Biochemist: The target is a DUF1311 domain-containing protein from Gammaproteobacteria: MRFLLVFNLVLMSFCAQAQEREIPEDCEVLEGWVTVWIDQVRQAREQIINLKMEGQAPDSDLESKYEYVKYESERFSKAFETRCNSQGFQAQN

The starting binder is an antibody Fv: VH: QVQLVQSGAEVKKPGASVKVSCKAFGYNFDYDFLHWVRQAPGQGLEWVGWIIPKYGITNYAQKFQGRVTMTRDTSISTAYMELSRLRSDDTAVYYCARLKESPSSQDIWGQGTMVTVSS VL: DIQMTQSPSSVSASVGDRVTIACRASESISNNLNWYQQRPGKAPQLLIYAASNLHSGVPSRFSGSGSGTDFTLTINSLQPEDFATYYCQQFFSPAGTFGGGTKLEIK

Computed backbone of the complex, before any changes:
């Protein structure tokens, strides 16, 4: 198990034990997913902000969703920066 | 052993709604994308959308925005697609599927659910 | 959205023939294209993924080629079980857009 060898996993509550979606190798596909995850982060953050402005707190499901999309956004974006920017990749299409 | 099993055929009138179920066996249902794809009689495949079952995160084709709702019950490994304000041109076989979108992902399709919309 | 156009819409061929089927994307999708086979009354089955990779268990008479906007599925030495409808599908974007299909008929 990859996560059993990384003792820092105990400190990261959003690091799932279940099957994670593998990061695409193709840079154009990877960029498309980065866009999806960033949009999901924006949407979840907006929901949380709107609830707080109404004097409400997000429930545990919304908090968990936000942590998940934030984690995936960071994971995919890091992979994109590492694999695609160093190769001069440009997502024009 | 890995399979997707869908609910049975439905006959609906225009203006009604339909809810199709898709139960997963033999794989981790929660985190894999589950797609819905439809096929009208004698026509091609048309992508409807996907859901990530764990969190209920969805992405719908623009054509279906406002009429489709994808949900799930992870306790029974079951996804649902509901299509509202049905029209006769919504008559189709509706498939749930895992699509191969990475080297390690696996392509798995349900058997399809025929939805007939007739007056 | 990315549109996928298949040609021809149908083709008649004999056992042993070589058949090619084309798929065109409305914008570059690199190699992010799958090919499916669908037999009457059955769900689609994956043949080729990422434009040119043969799916496990698919006979070597199937091959895929192309990149960018123009893709080809080739069937060498057609067999009786190959008479079916074939679809391309792009996965460059998170949406799974399909081509219109090509029906391969025996004659």
């Amino acid at each position: 198990m990859r996560f059993l060898l990384v003792f820092n996993l105990v400190l990261m509550s959003f690091c799932a034990q279940a099957q994670e979606r593998e990061i695409p190798e193709d840079c154009e596909v990877l960029e498309g997913w980065v866009t999806v995850w960033i949009d999901q982060v924006r949407q979840a953050r907006e929901q949380i902000i709107n609830l707080k402005m109404e004097g409400q707190a997000p429930d545990s499901d919304l908090e968990s969703k936000y942590e998940y999309v934030k984690y995936e956004s960071e994971r995919f974006s890091k992979a994109f920066e590492t694999r695609c920017n160093s190769q001069g990749f440009q997502a024009q299409n | 052993q890995v399979q997707l099993v869908q609910s049975g055929a439905e006959v609906k009138k225009p203006g009604a709604s339909v809810k199709v179920s898709c139960k997963a066996f033999g794989y981790n249902f929660d985190y894999d994308f589950l797609h819905w794809v439809r096929q009208a009689p004698g026509q091609g495949l048309e992508w409807v959308g996907w859901i990530i079952p764990k969190y209920g995160i969805t992405n719908y084709a623009q054509k279906f925005q406002g009429r489709v709702t994808m949900t799930r019950d992870t306790s029974i490994s079951t996804a649902y697609m509901e299509l509202s304000r049905l029209r006769s041109d919504d008559t189709a076989v509706y498939y749930c599927a895992r699509l191969k979108e990475s080297p390690s992902s696996q392509d798995i399709w349900g058997q399809g659910t025929m939805v007939t919309v007739s007056s | 959205d990315i549109q996928m156009t298949q040609s021809p819409s149908s083709v008649s061929a004999s056992v042993g023939d070589r058949v090619t089927i084309a798929c065109r994307a409305s914008e570059s999708i690199s190699n992010n294209l799958n090919w499916y086979q669908q037999r009457p009354g059955k769900a689609p089955q994956l043949l080729i993924y990422a434009a040119s990779n043969l799916h496990s268990g698919v006979p070597s008479r199937f091959s895929g080629s192309g990149s960018g906007t123009d893709f080809t599925l080739t069937i060498n030495s057609l067999q009786p079980e190959d008479f079916a409808t074939y679809y391309c599908q792009q996965f460059f974007s998170p949406a799974g857009t399909f081509g219109g299909g090509t029906k391969l008929e025996i004659k």

How does it sit?

Structural biologist: Nothing here is assayed; structures and binding effects alike are model predictions. Numbering is sequential along each chain, with H: for heavy, L: for light and no prefix for the target.

The Fv covers a mostly helical surface. H:W50 and L:P94 share W33 and V36, H:I52 meets W37, and H:F33 touches both tryptophans and R21. H:Y55 and H:I57 lie against K65 and Y68, while L:N32 and L:F92 cover V29. H:E101 forms a salt bridge with R21, in a target loop.

Biochemist: What does L:N32->Y do?

Structural biologist: It performs about like the start in silico. The larger CDR-L1 side chain keeps V29 and also reaches D26, without evident benefit. The start remains the incumbent, our best design so far.

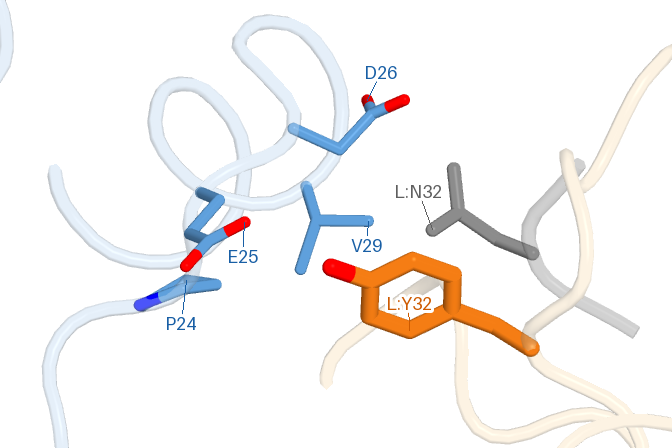
L:N32->Y beside target P24, E25, D26 and V29, with the old side chain gray, the new one orange and target residues blue. These views use one predicted model apiece and draw its polar contacts as dashes; the text goes by what most predictions agree on, which may be fewer bonds.

Biochemist: And H:F33->L + L:N32->Y?

Structural biologist: That variant is more likely to bind, by the model, and becomes the incumbent. Leucine in CDR-H1 keeps W33 but gives up R21 and W37, while L:Y32 again reaches D26. The pose shifts: R21 loses its salt bridge to H:E101, but gains packing against H:I52 and a backbone hydrogen bond with H:Y31. Since the tyrosine alone changes little, I infer that the smaller leucine helps, possibly in concert with it.

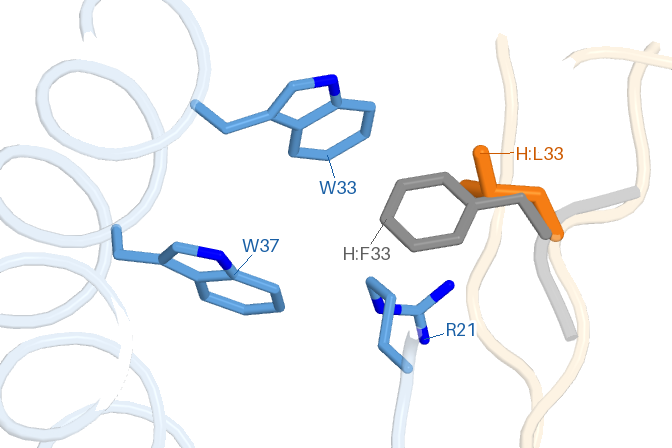
H:F33->L with target R21, W33 and W37.

Biochemist: What about H:S102->T?

Structural biologist: The prediction hardly moves, so serine stays. Threonine turns a glancing CDR-H3 contact with E22 into packing and a hydrogen bond, which may merely replace one to water.

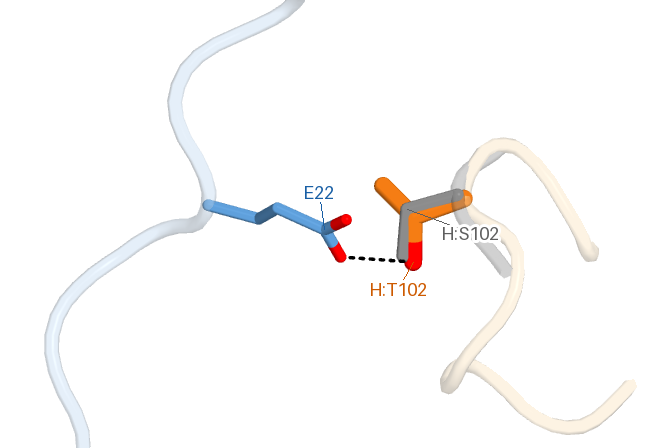
H:S102->T with target E22.

Biochemist: How does H:W50->I fare?

Structural biologist: It underperforms badly in silico and is dropped. The CDR-H2 tryptophan spans W33 and V36, whereas with isoleucine the model cannot place the antibody reliably. Presumably a short branched chain cannot replace that broad ring.

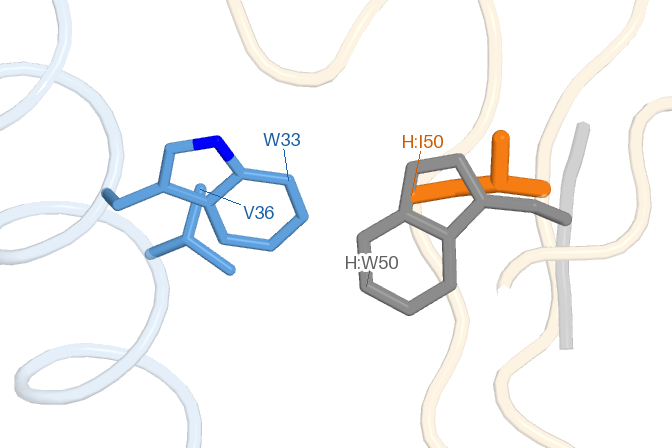
H:W50->I with target W33 and V36.

Biochemist: And H:T58->N?

Structural biologist: It ties with the incumbent in silico and is not kept. Both residues hydrogen-bond to Q40 through the backbone, which probably explains why the swap matters little.

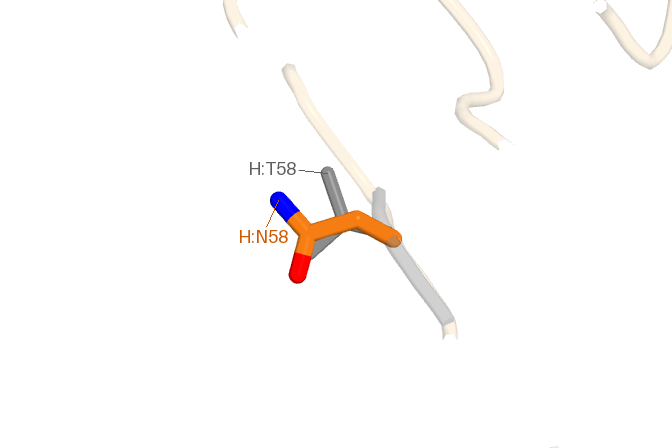
H:T58->N, with no target residue near enough to draw.

Biochemist: What comes of H:L33->F + H:Y55->F + L:Y32->F?

Structural biologist: This variant is far less likely to bind, by the model, and is discarded. It restores bulk beside W33 and strips the hydroxyls from H:Y55, against S64, K65 and Y68, and from L:Y32, against D26 and V29. No trustworthy pose emerges, and I cannot single out one edit.

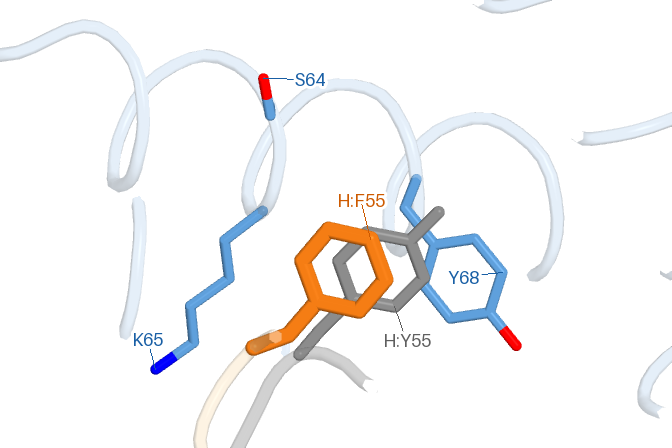
H:Y55->F with target S64, K65 and Y68.

Biochemist: And H:W50->I + H:Y55->T + L:P94->N?

Structural biologist: It underperforms heavily in silico, so the incumbent stands. Two aromatic rings go, along with the CDR-L3 proline that rests on G32, W33 and V36, and the new placement is uncertain. H:W50->I is very damaging alone, so the cost of the other edits is unknown.

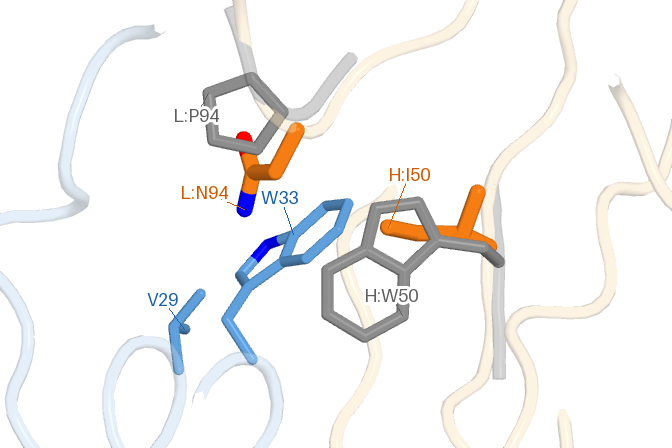
L:P94->N + H:W50->I with target V29 and W33, the old binder overlaid on the new pose.

Biochemist: What about H:I52->E + H:Y55->W?

Structural biologist: By the model, it is much less likely to bind, and neither edit is kept. H:I52 normally lies against R21 and W37. A carboxylate might suit the arginine yet be costly to bury beside the tryptophan, while H:W55 adds bulk near Y68. With paired edits and no dependable pose, that remains conjecture.

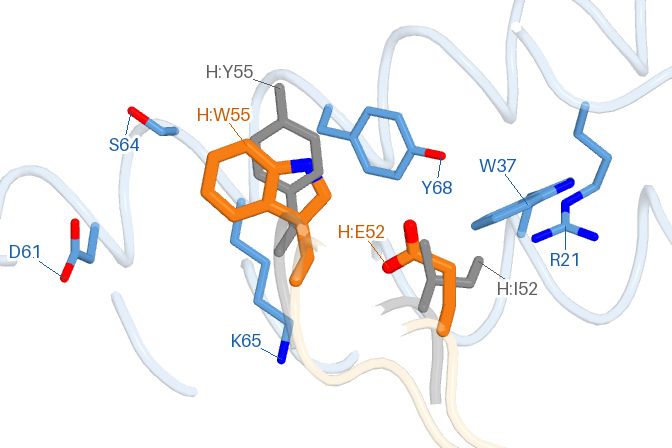
H:I52->E + H:Y55->W with target R21, W37, D61, S64, K65 and Y68.

Biochemist: What does H:L33->I do?

Structural biologist: It comes out about level in silico, and leucine stays. Isoleucine holds W33 and adds R21, suggesting that either aliphatic shape fits.

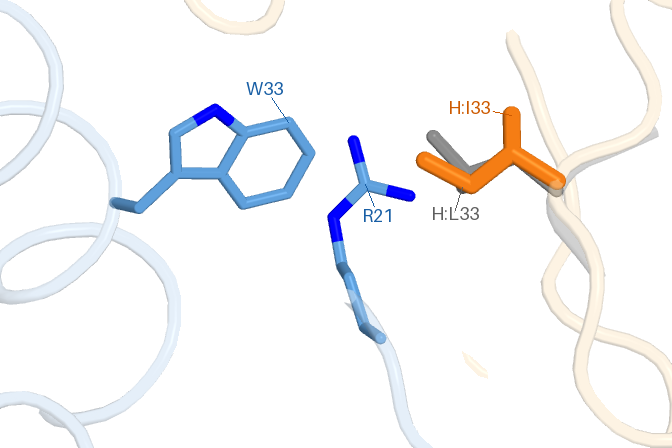
H:L33->I with target R21 and W33.

Biochemist: And H:I52->F + H:Y55->W + L:Y32->N?

Structural biologist: That underperforms in silico and is set aside. H:F52 adds Y68, H:W55 keeps the tyrosine's partners, L:N32 hydrogen-bonds to D26, and the H:E101 salt bridge returns. However, H:I57 loses K65 and H:T58 loses its bond to Q40. The larger rings may displace that stretch of CDR-H2, though the edits' effects cannot be separated.

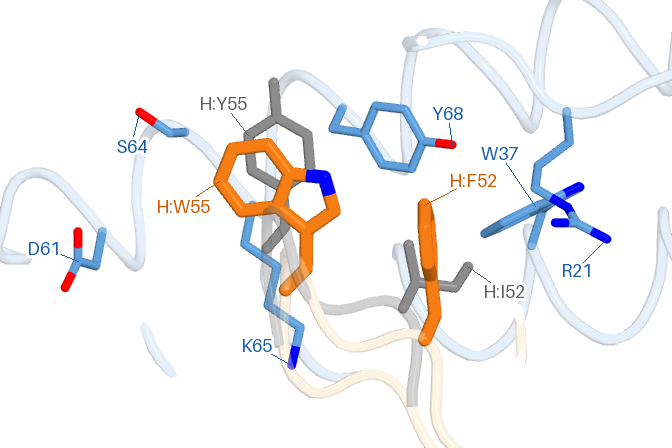
H:I52->F + H:Y55->W with target R21, W37, D61, S64, K65 and Y68.

Biochemist: How about H:L33->Y + H:W50->V?

Structural biologist: It is far less likely to bind, by the model, and goes no further. Both original residues touch W33, and replacing them leaves no credible pose. A ring at H:33 apparently cannot make up for one lost at H:50, and may do harm itself.

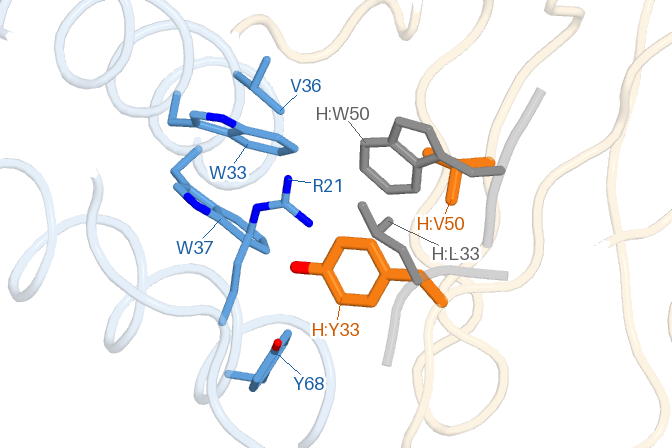
H:L33->Y + H:W50->V with target R21, W33, V36, W37 and Y68.

Biochemist: And H:Y55->S?

Structural biologist: The variant underperforms in silico, so tyrosine stays. Packing against S64, K65 and Y68 gives way to a different pose, with serine hydrogen-bonded to D39. The ring probably helps fix the antibody's position on that helix.

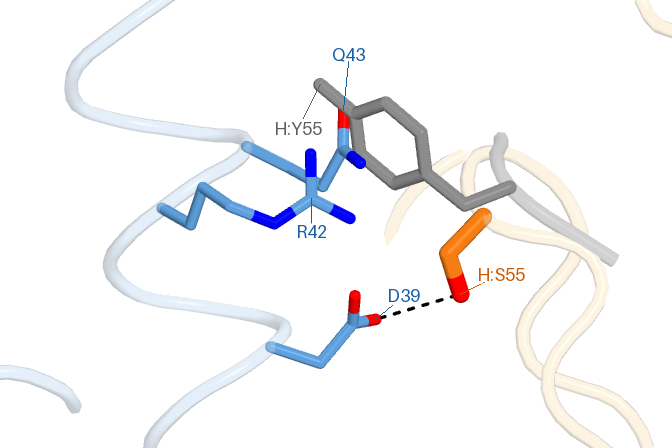
H:Y55->S with target D39, R42 and Q43, the old binder overlaid on the new pose.

Biochemist: What about H:Y31->F?

Structural biologist: It is about as likely to bind, by the model, and is not adopted. The tyrosine makes a backbone hydrogen bond to R21, whereas phenylalanine only grazes Q19 and R21. The contacts don't explain why that costs so little.

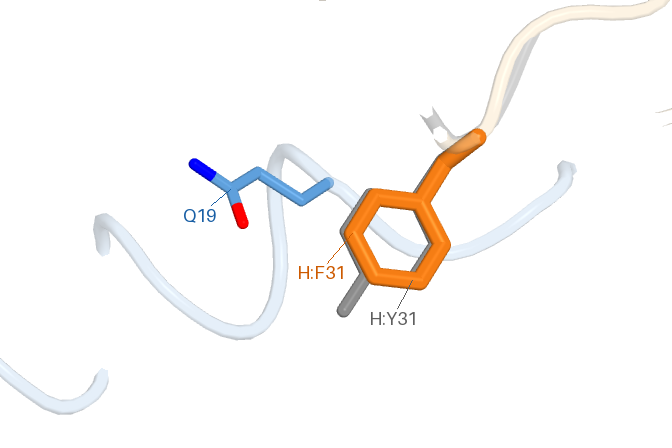
H:Y31->F with target Q19.

Biochemist: And H:I57->V?

Structural biologist: It outperforms the incumbent in silico and replaces it. Valine keeps Q40, Y68 and V69, while both it and H:Y55 lose K65. Trimming a carbon might ease the fit of CDR-H2, but the contacts offer no clear reason.

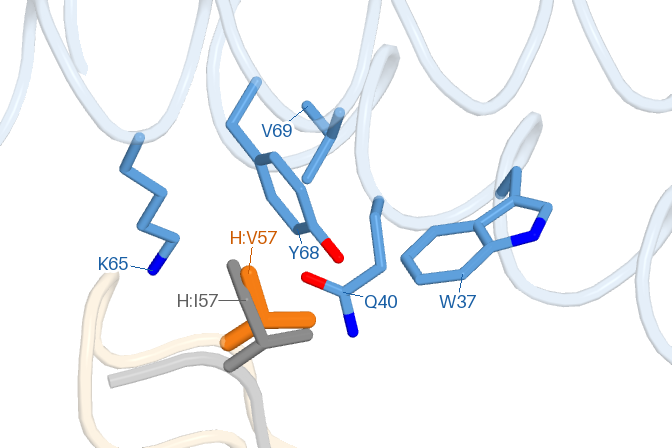
H:I57->V with target W37, Q40, K65, Y68 and V69.

Biochemist: What comes of H:Y31->L + L:H55->E + L:F92->H?

Structural biologist: This variant is more likely to bind, by the model, and all three edits carry forward. H:L31 retains Q19 and the backbone bond to R21, and adds packing against E20, R21 and Y68, while H:I52 lets go of R21. L:H92 meets E28 and V29 as phenylalanine does, and neither residue at L:55, in CDR-L2, touches the target consistently. Leucine's reach from loop to helix is a plausible cause, but no variant isolates it.

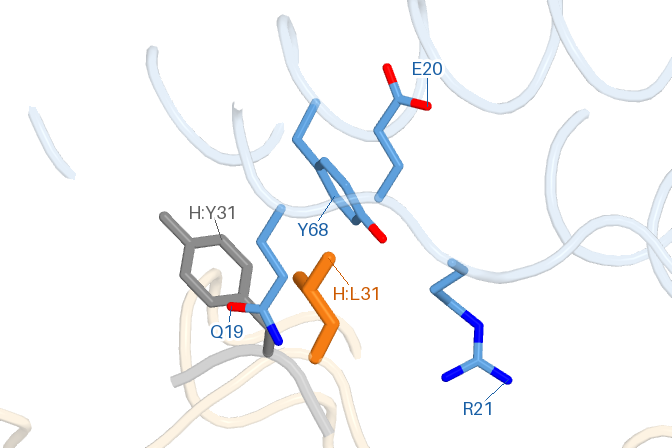
H:Y31->L with target Q19, E20, R21 and Y68.

Biochemist: And H:V57->I?

Structural biologist: It roughly matches the incumbent in silico, so valine stays. In this background both residues touch Q40, K65, Y68 and V69. H:E101 regains its salt bridge with R21, while framework residue H:R72 loses one with D61, perhaps an even trade. Valine's earlier advantage seems to depend on context.

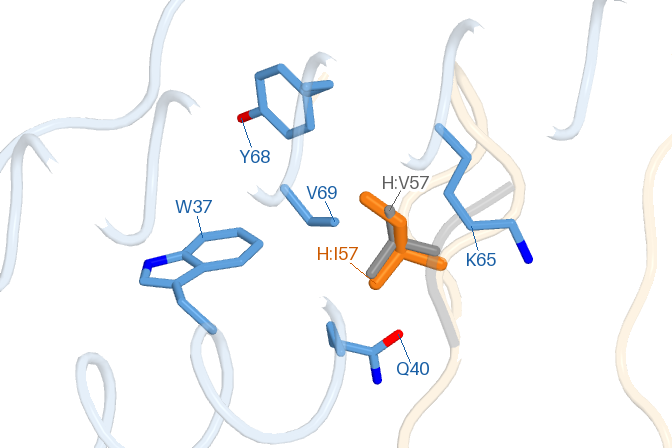
H:V57->I with target W37, Q40, K65, Y68 and V69.

Biochemist: Which design is best overall?

Structural biologist: The one carrying H:Y31->L + H:F33->L + H:I57->V + L:N32->Y + L:H55->E + L:F92->H. It far outperforms the start in silico, with a confidently predicted interface: VH: QVQLVQSGAEVKKPGASVKVSCKAFGYNFDLDLLHWVRQAPGQGLEWVGWIIPKYGVTNYAQKFQGRVTMTRDTSISTAYMELSRLRSDDTAVYYCARLKESPSSQDIWGQGTMVTVSS VL: DIQMTQSPSSVSASVGDRVTIACRASESISNYLNWYQQRPGKAPQLLIYAASNLESGVPSRFSGSGSGTDFTLTINSLQPEDFATYYCQQFHSPAGTFGGGTKLEIK

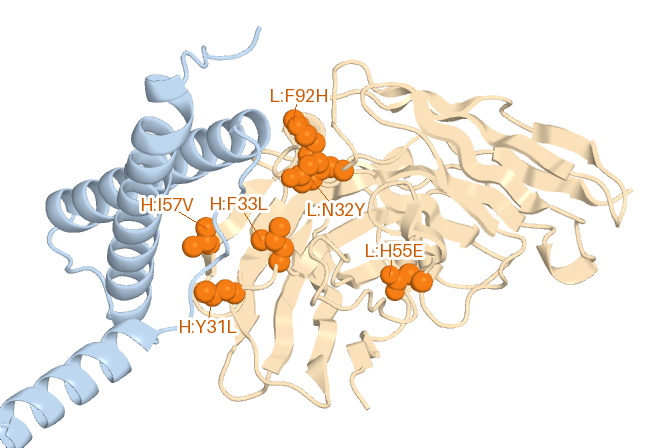
The final complex, with the target pale blue, the binder pale orange and side chains that differ from the start as orange spheres.

Biochemist: So what does this target want from a binder?

Structural biologist: The predictions favor a hydrophobic center over W33, V36 and W37: tryptophan at H:50 and leucine or isoleucine at H:33, supported by H:I52 and L:P94, neither of which is edited alone. Around Y68 they favor tyrosine at H:55 and valine, or in some contexts isoleucine, at H:57, with the H:58 backbone bonded to Q40. At the edges, the best design puts H:L31 against the R21 loop and L:Y32 and L:H92 over V29, though these succeed only in combinations.

They argue against shrinking H:W50 or H:Y55 and, less certainly, against charge or bulk at H:52 alongside tryptophan at H:55. An extra hydrogen bond to E22 or a salt bridge to R21 does not reliably improve predicted binding.